A helical minibinder for a lophotrochozoan bZIP protein

An arginine projects from a long helix of the target, a bZIP domain-containing protein from Lophotrochozoa, placing a positive charge beside a stripe of hydrophobic side chains. The 71-residue binder lays two helices along this stripe and reaches the shorter target helix beyond it. All structures and binding effects here are computed, and none has been measured.

Target: MTTEKPMKRVSKRGRKPSRIDTKAKLERSRQSARECRARKKLRYQYVEELVASREKSIQVLRDELEIYKLYCKQLDRGEMPPEIDLLVQQHRSKSRNQPAPSAGRL

Starting binder: MSIEERIKKIKELIDELYDNFKEEFKEKIEDLKKSDSPKSPIDKMIKEAREFLYNYMSDKIKGYKEEIDKI

The arginine is target R54, and the stripe runs through target V51, I58, L61, L65, Y68 and L75. Each variant is made from the incumbent, the best design so far, and compared with it. All substitutions are in the binder.

1. I3L/L17V/E48V/K60E is predicted to bind far more weakly than the starting design. Binder K60 forms a salt bridge with target E64, and the substitution puts two negative charges together instead. Binder V48 also gives up a bridge to target R92. Although L3 reaches additional target residues, V17 trades target R62 for L61 and the pose shifts. Electrostatics is a plausible cause, but no substitution is isolated.

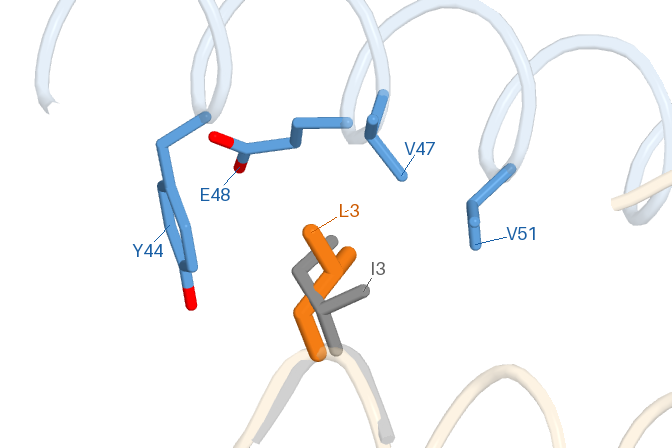
I3L beside target Y44, V47, E48 and V51, with the old side chain gray, the new one orange and target residues blue. Throughout, dashed lines are the polar contacts of just the one model drawn; some don't hold up in repeat predictions, and the text doesn't count them.

2. I10L outperforms the starting design in silico and becomes the incumbent. In the binder's first helix, leucine meets the same target residues as isoleucine: V51, R54, E55 and I58. Elsewhere, binder F25 gains contact with target K69, while K60 loses packing against target E64. Moving the side-chain branch away from the backbone may suit the helix or the local fit, though the contacts do not settle this.

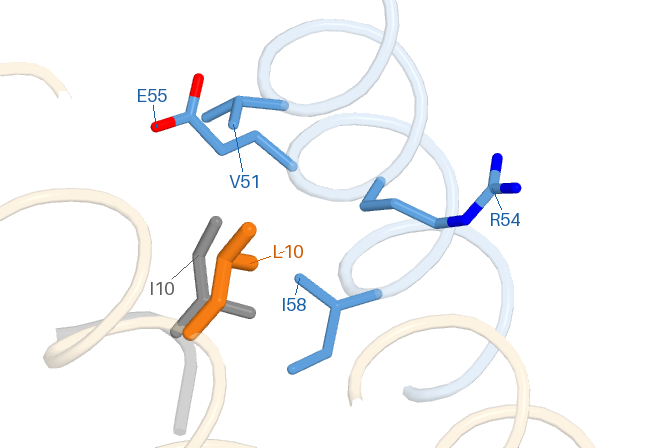
I10L among target V51, R54, E55 and I58.

3. Y64E leaves predicted binding about the same and is not kept. The tyrosine, in the second helix, lies against target S57 and L61. Glutamate keeps L61, reaches I58 and forms a salt bridge with R54, so charge pairing may compensate for the lost ring.

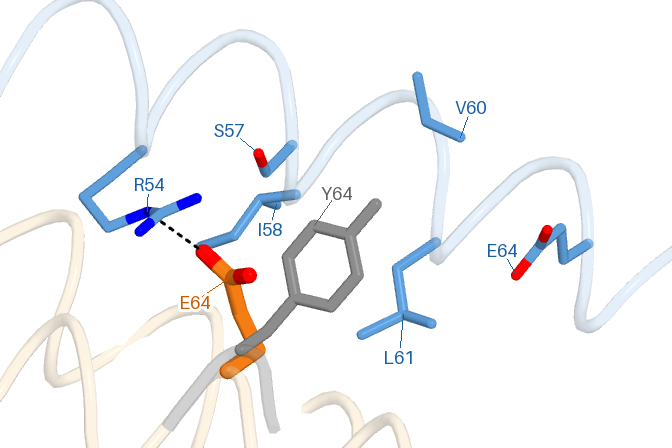
Y64E near target R54, S57, I58 and L61.

4. The calculation is indifferent to L13E, and the incumbent stands. Leucine in the first helix only grazes target I58 and R62, whereas glutamate pairs with R62. An exposed salt bridge may gain little more than it costs to strip water from the charges.

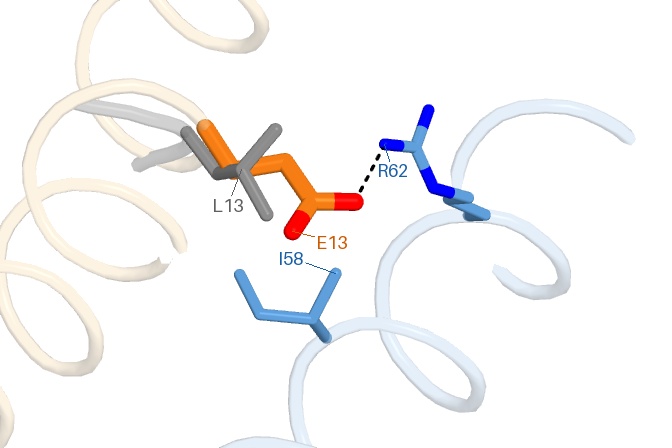
L13E beside target I58 and R62.

5. F52W performs about as well as the incumbent in silico and is set aside. Both rings rest on L87, V88 and H91 of the shorter target helix. Tryptophan also reaches target P101, while binder I3 loses target V47. Phenylalanine seems to cover the useful surface already.

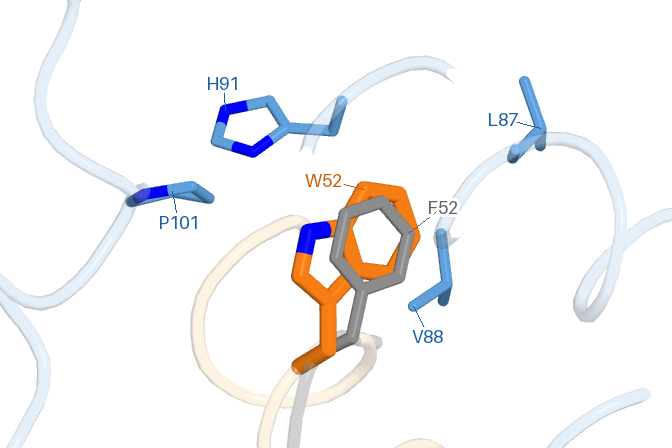
F52W against target L87, V88, H91 and P101.

6. I7W is strongly disfavored by the calculation. Isoleucine in the first helix touches target V51, and tryptophan extends to R54 as well. Binder Y64 gains backbone hydrogen bonds to the target, but I3 and I71 lose target V51, and I68 loses R54. The bulky ring probably crowds its neighbors off this patch.

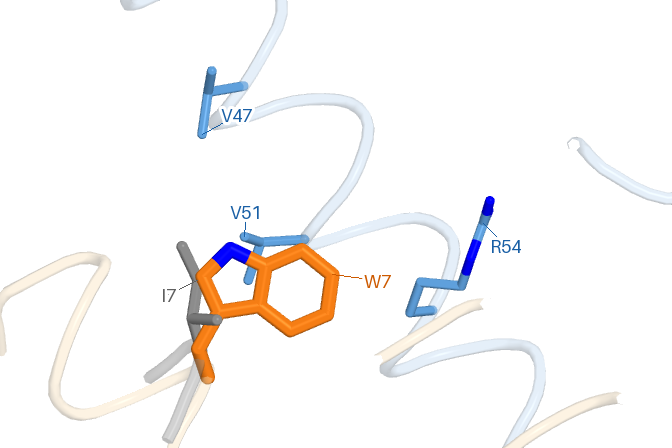
I7W near target V47, V51 and R54.

7. L13F/F25M/I46P/F52H is predicted to impair binding greatly. Binder F13 settles against target I58 and R62, and M25 moves from target K69 and C72 to Y68. However, P46 only brushes target L75 and M80, and H52 retains just a glancing contact with target H91. Lost hydrophobic cover and a proline in the second helix could both contribute.

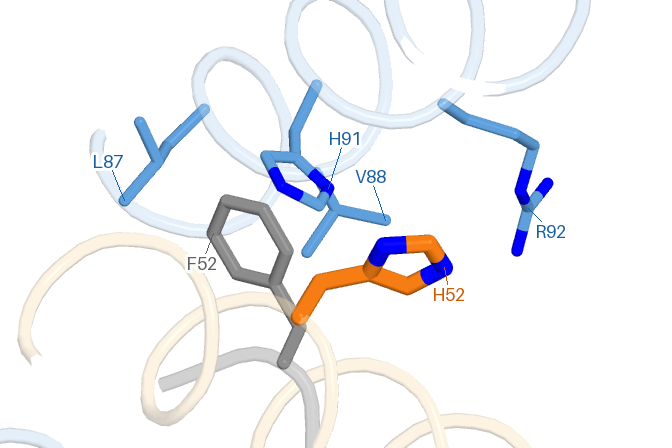
F52H near target L87, V88, H91 and R92.

8. R6Y/F52L/I68N/I71V underperforms by a wide margin in silico. No reliable bound arrangement emerges, so the new contacts are unknown. The substitutions remove the arginine that bridges target E48 and E55, the ring covering target L87, V88 and H91, and the terminal isoleucines beside target R54. Their effects cannot be separated.

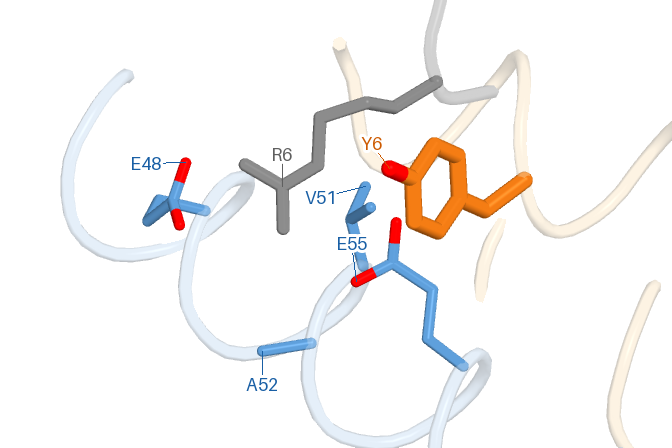
R6Y, laid onto the incumbent's pose, near target E48, V51, A52 and E55.

9. With R50N, predicted binding hardly changes, and arginine stays. Asparagine keeps the contact with target L75 but loses the salt bridge to D76. That bridge appears dispensable, perhaps because binder K28 also pairs with target D76.

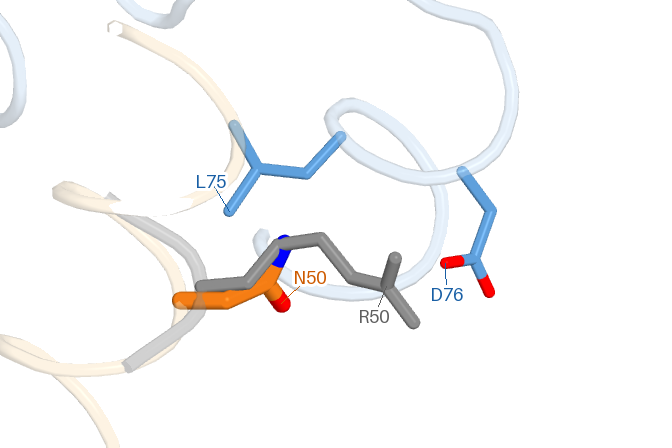
R50N beside target L75 and D76.

10. E67Q is neither favored nor disfavored by the calculation and is not adopted. Near the end of the second helix, glutamine still lies against target R54 and replaces the salt bridge with a hydrogen bond. A neutral polar partner seems sufficient here.

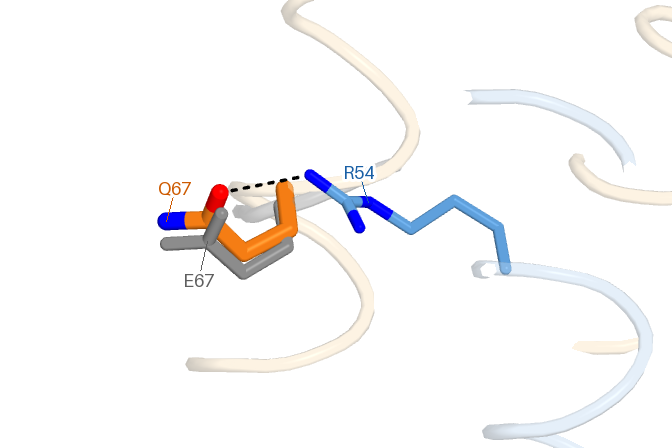
E67Q beside target R54.

11. K28M roughly ties with the incumbent in silico, so lysine remains. The bridge from the first helix to target D76 gives way to a faint contact with C72. This mirrors variant 9, with binder R50 now available to pair with the aspartate.

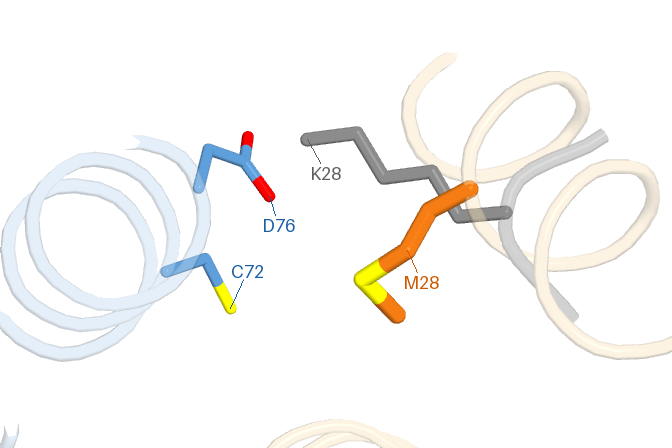
K28M near target C72 and D76.

12. For I71R, the prediction is much weaker binding. The binder's last residue normally rests against target V51 and R54, and with arginine there the binder cannot be placed reliably. A likely explanation is that a hydrophobic contact is exchanged for a positive charge next to that of R54.

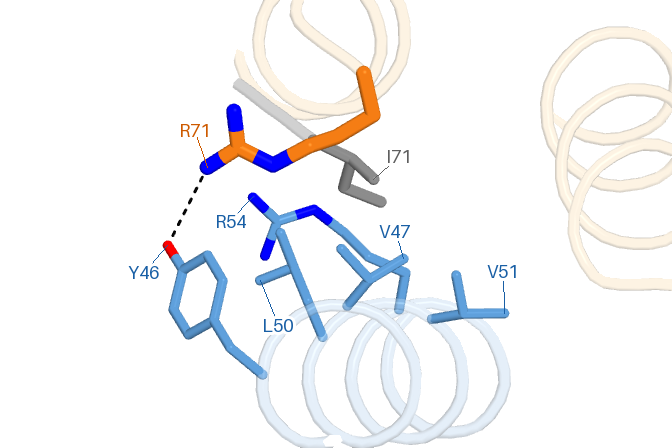
I71R near target V47, L50, V51 and R54.

13. R6H/E48S/M57Y/E67Q has little net effect on predicted binding and is not carried forward. Binder H6 loses the salt bridges to target E48 and E55, S48 the one to R92, and Q67 the one to R54. Meanwhile Y57 adds target E64 and Y71 to the methionine's contacts, and binder R50 and Y56 gain hydrogen bonds. Either the bridges matter little or the gains offset them.

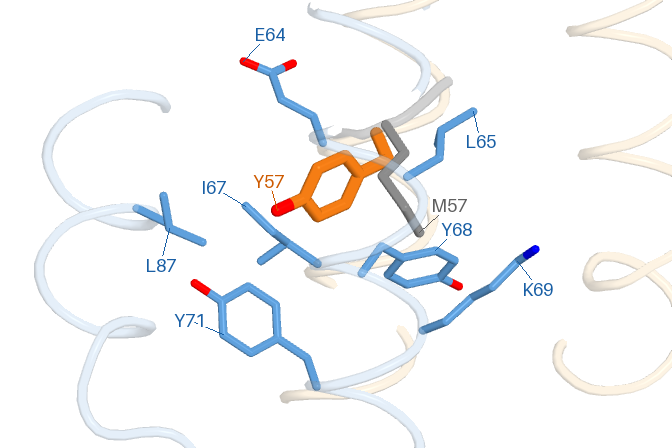
M57Y among target E64, L65, Y68 and Y71.

14. The calculation heavily disfavors M45L/I61G/Y64I/I68Y, and gives no dependable pose. In the incumbent, these second-helix positions cover target M80, L65, L61, S57 and R54. Glycine removes the side chain facing target L61 and L65 and tends to destabilize helices, making it a suspect, although the other substitutions may share the blame.

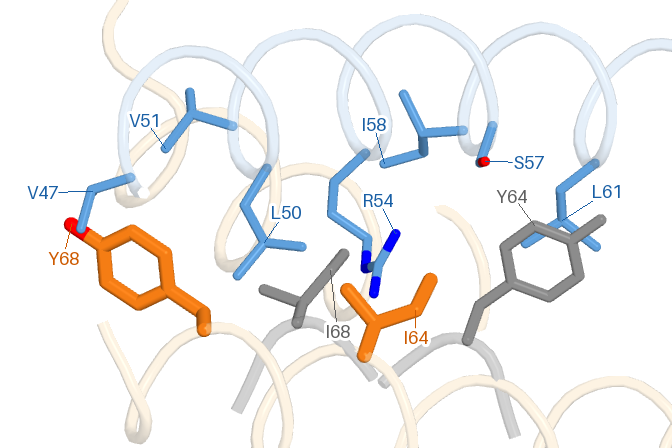
Y64I and I68Y, laid onto the incumbent's pose, near target R54, S57, I58 and L61.

15. F25H/M45K/I46N/Y64E is predicted to bind more tightly and becomes the incumbent, retaining I10L. Binder K45 exchanges contact with target M80 for a salt bridge to D85, and N46 hydrogen-bonds to the backbone of target L75. Binder E64 pairs with target R54, while H25 leaves target K69 and C72 and only skims Y68. Y64E alone is neutral in variant 3, which suggests that the gain needs at least one of the other substitutions.

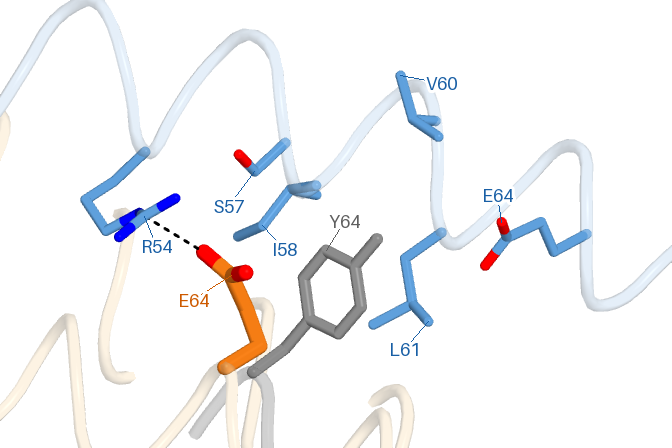
Y64E among target R54, S57, I58 and L61.

16. I3V/L10M/L17A/E48D underperforms the new incumbent in silico. Binder V3 moves from target E48 to V47, M10 loses target V51, and A17 scarcely reaches target R62. Binder D48 keeps the bridge to target R92 but no longer lies against V88. Thinner packing at several sites may outweigh the hydrogen bonds gained elsewhere.

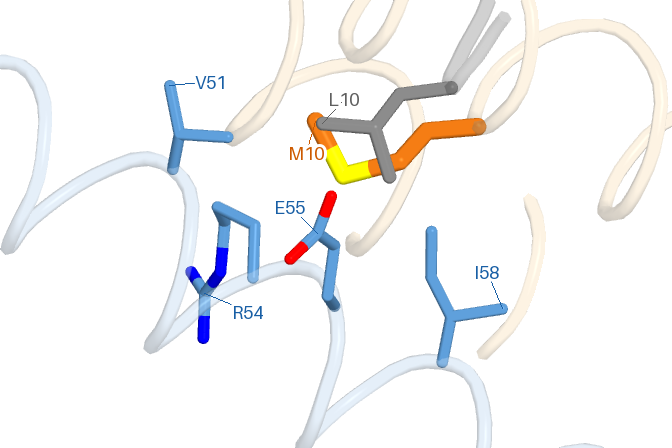
L10M among target V51, R54, E55 and I58.

17. L13E again makes no clear difference to predicted binding and is left out. Glutamate bridges to target R62 and contacts I58, both of which leucine only grazes, and binder I3 regains target V47 and V51. As in variant 4, the added charge pair brings no evident benefit.

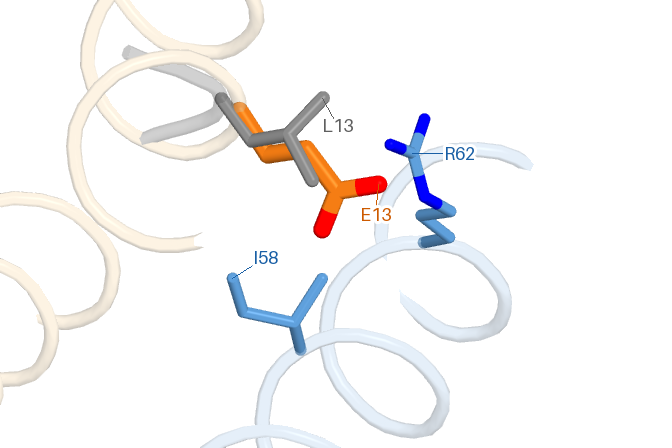
L13E next to target I58 and R62.

18. I3L comes out level in silico, leaving the incumbent in place. Isoleucine near the binder's N-terminus touches only target E48, while leucine also reaches Y44, V47 and V51. The contacts do not explain why this wider reach gains nothing, but the result suggests that I3L alone is not behind the loss in variant 1.

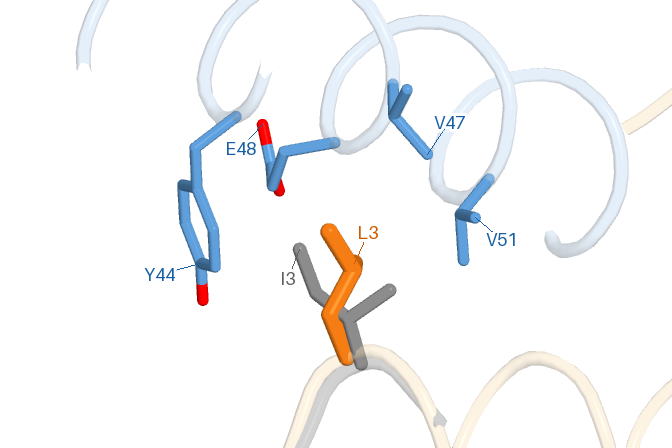
I3L beside target Y44, V47, E48 and V51.

The best design is variant 15, which carries I10L/F25H/M45K/I46N/Y64E. It is predicted to bind far more tightly than the starting design, and its interface is modelled with confidence.

Final binder: MSIEERIKKLKELIDELYDNFKEEHKEKIEDLKKSDSPKSPIDKKNKEAREFLYNYMSDKIKGEKEEIDKI

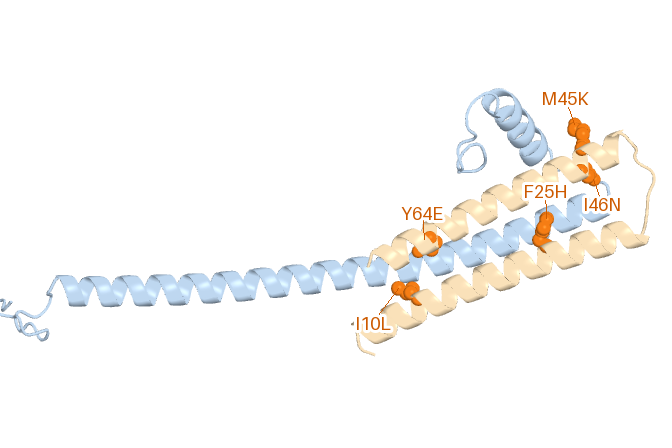
The whole final complex, with the target pale blue, the binder pale orange and side chains that differ from the start as orange spheres.

The predictions favor a continuous hydrophobic face of well-fitted side chains. Around target V51 and R54, this means aliphatic residues at binder positions 7, 10, 68 and 71, with leucine preferred to isoleucine at 10. Farther along, binder I61, M57, F21, L53 and A49 cover the stripe from target L61 to L75, though none is tested alone. At binder position 52, either phenylalanine or tryptophan suits the shorter target helix.

At the edges, the favored design offers complementary polar groups: binder K45 for target D85, N46 for the backbone of target L75, and binder E64 for target R54. Their predicted benefit is shown only as a set, together with H25. Adding or removing a single salt bridge changes little.

The clearest things to avoid are a bulky ring at binder position 7 and a positive charge at 71. Combined substitutions also argue, less directly, against an acid facing target E64, proline or glycine in the second helix, and trimming the side chains that cover the target's hydrophobic surface.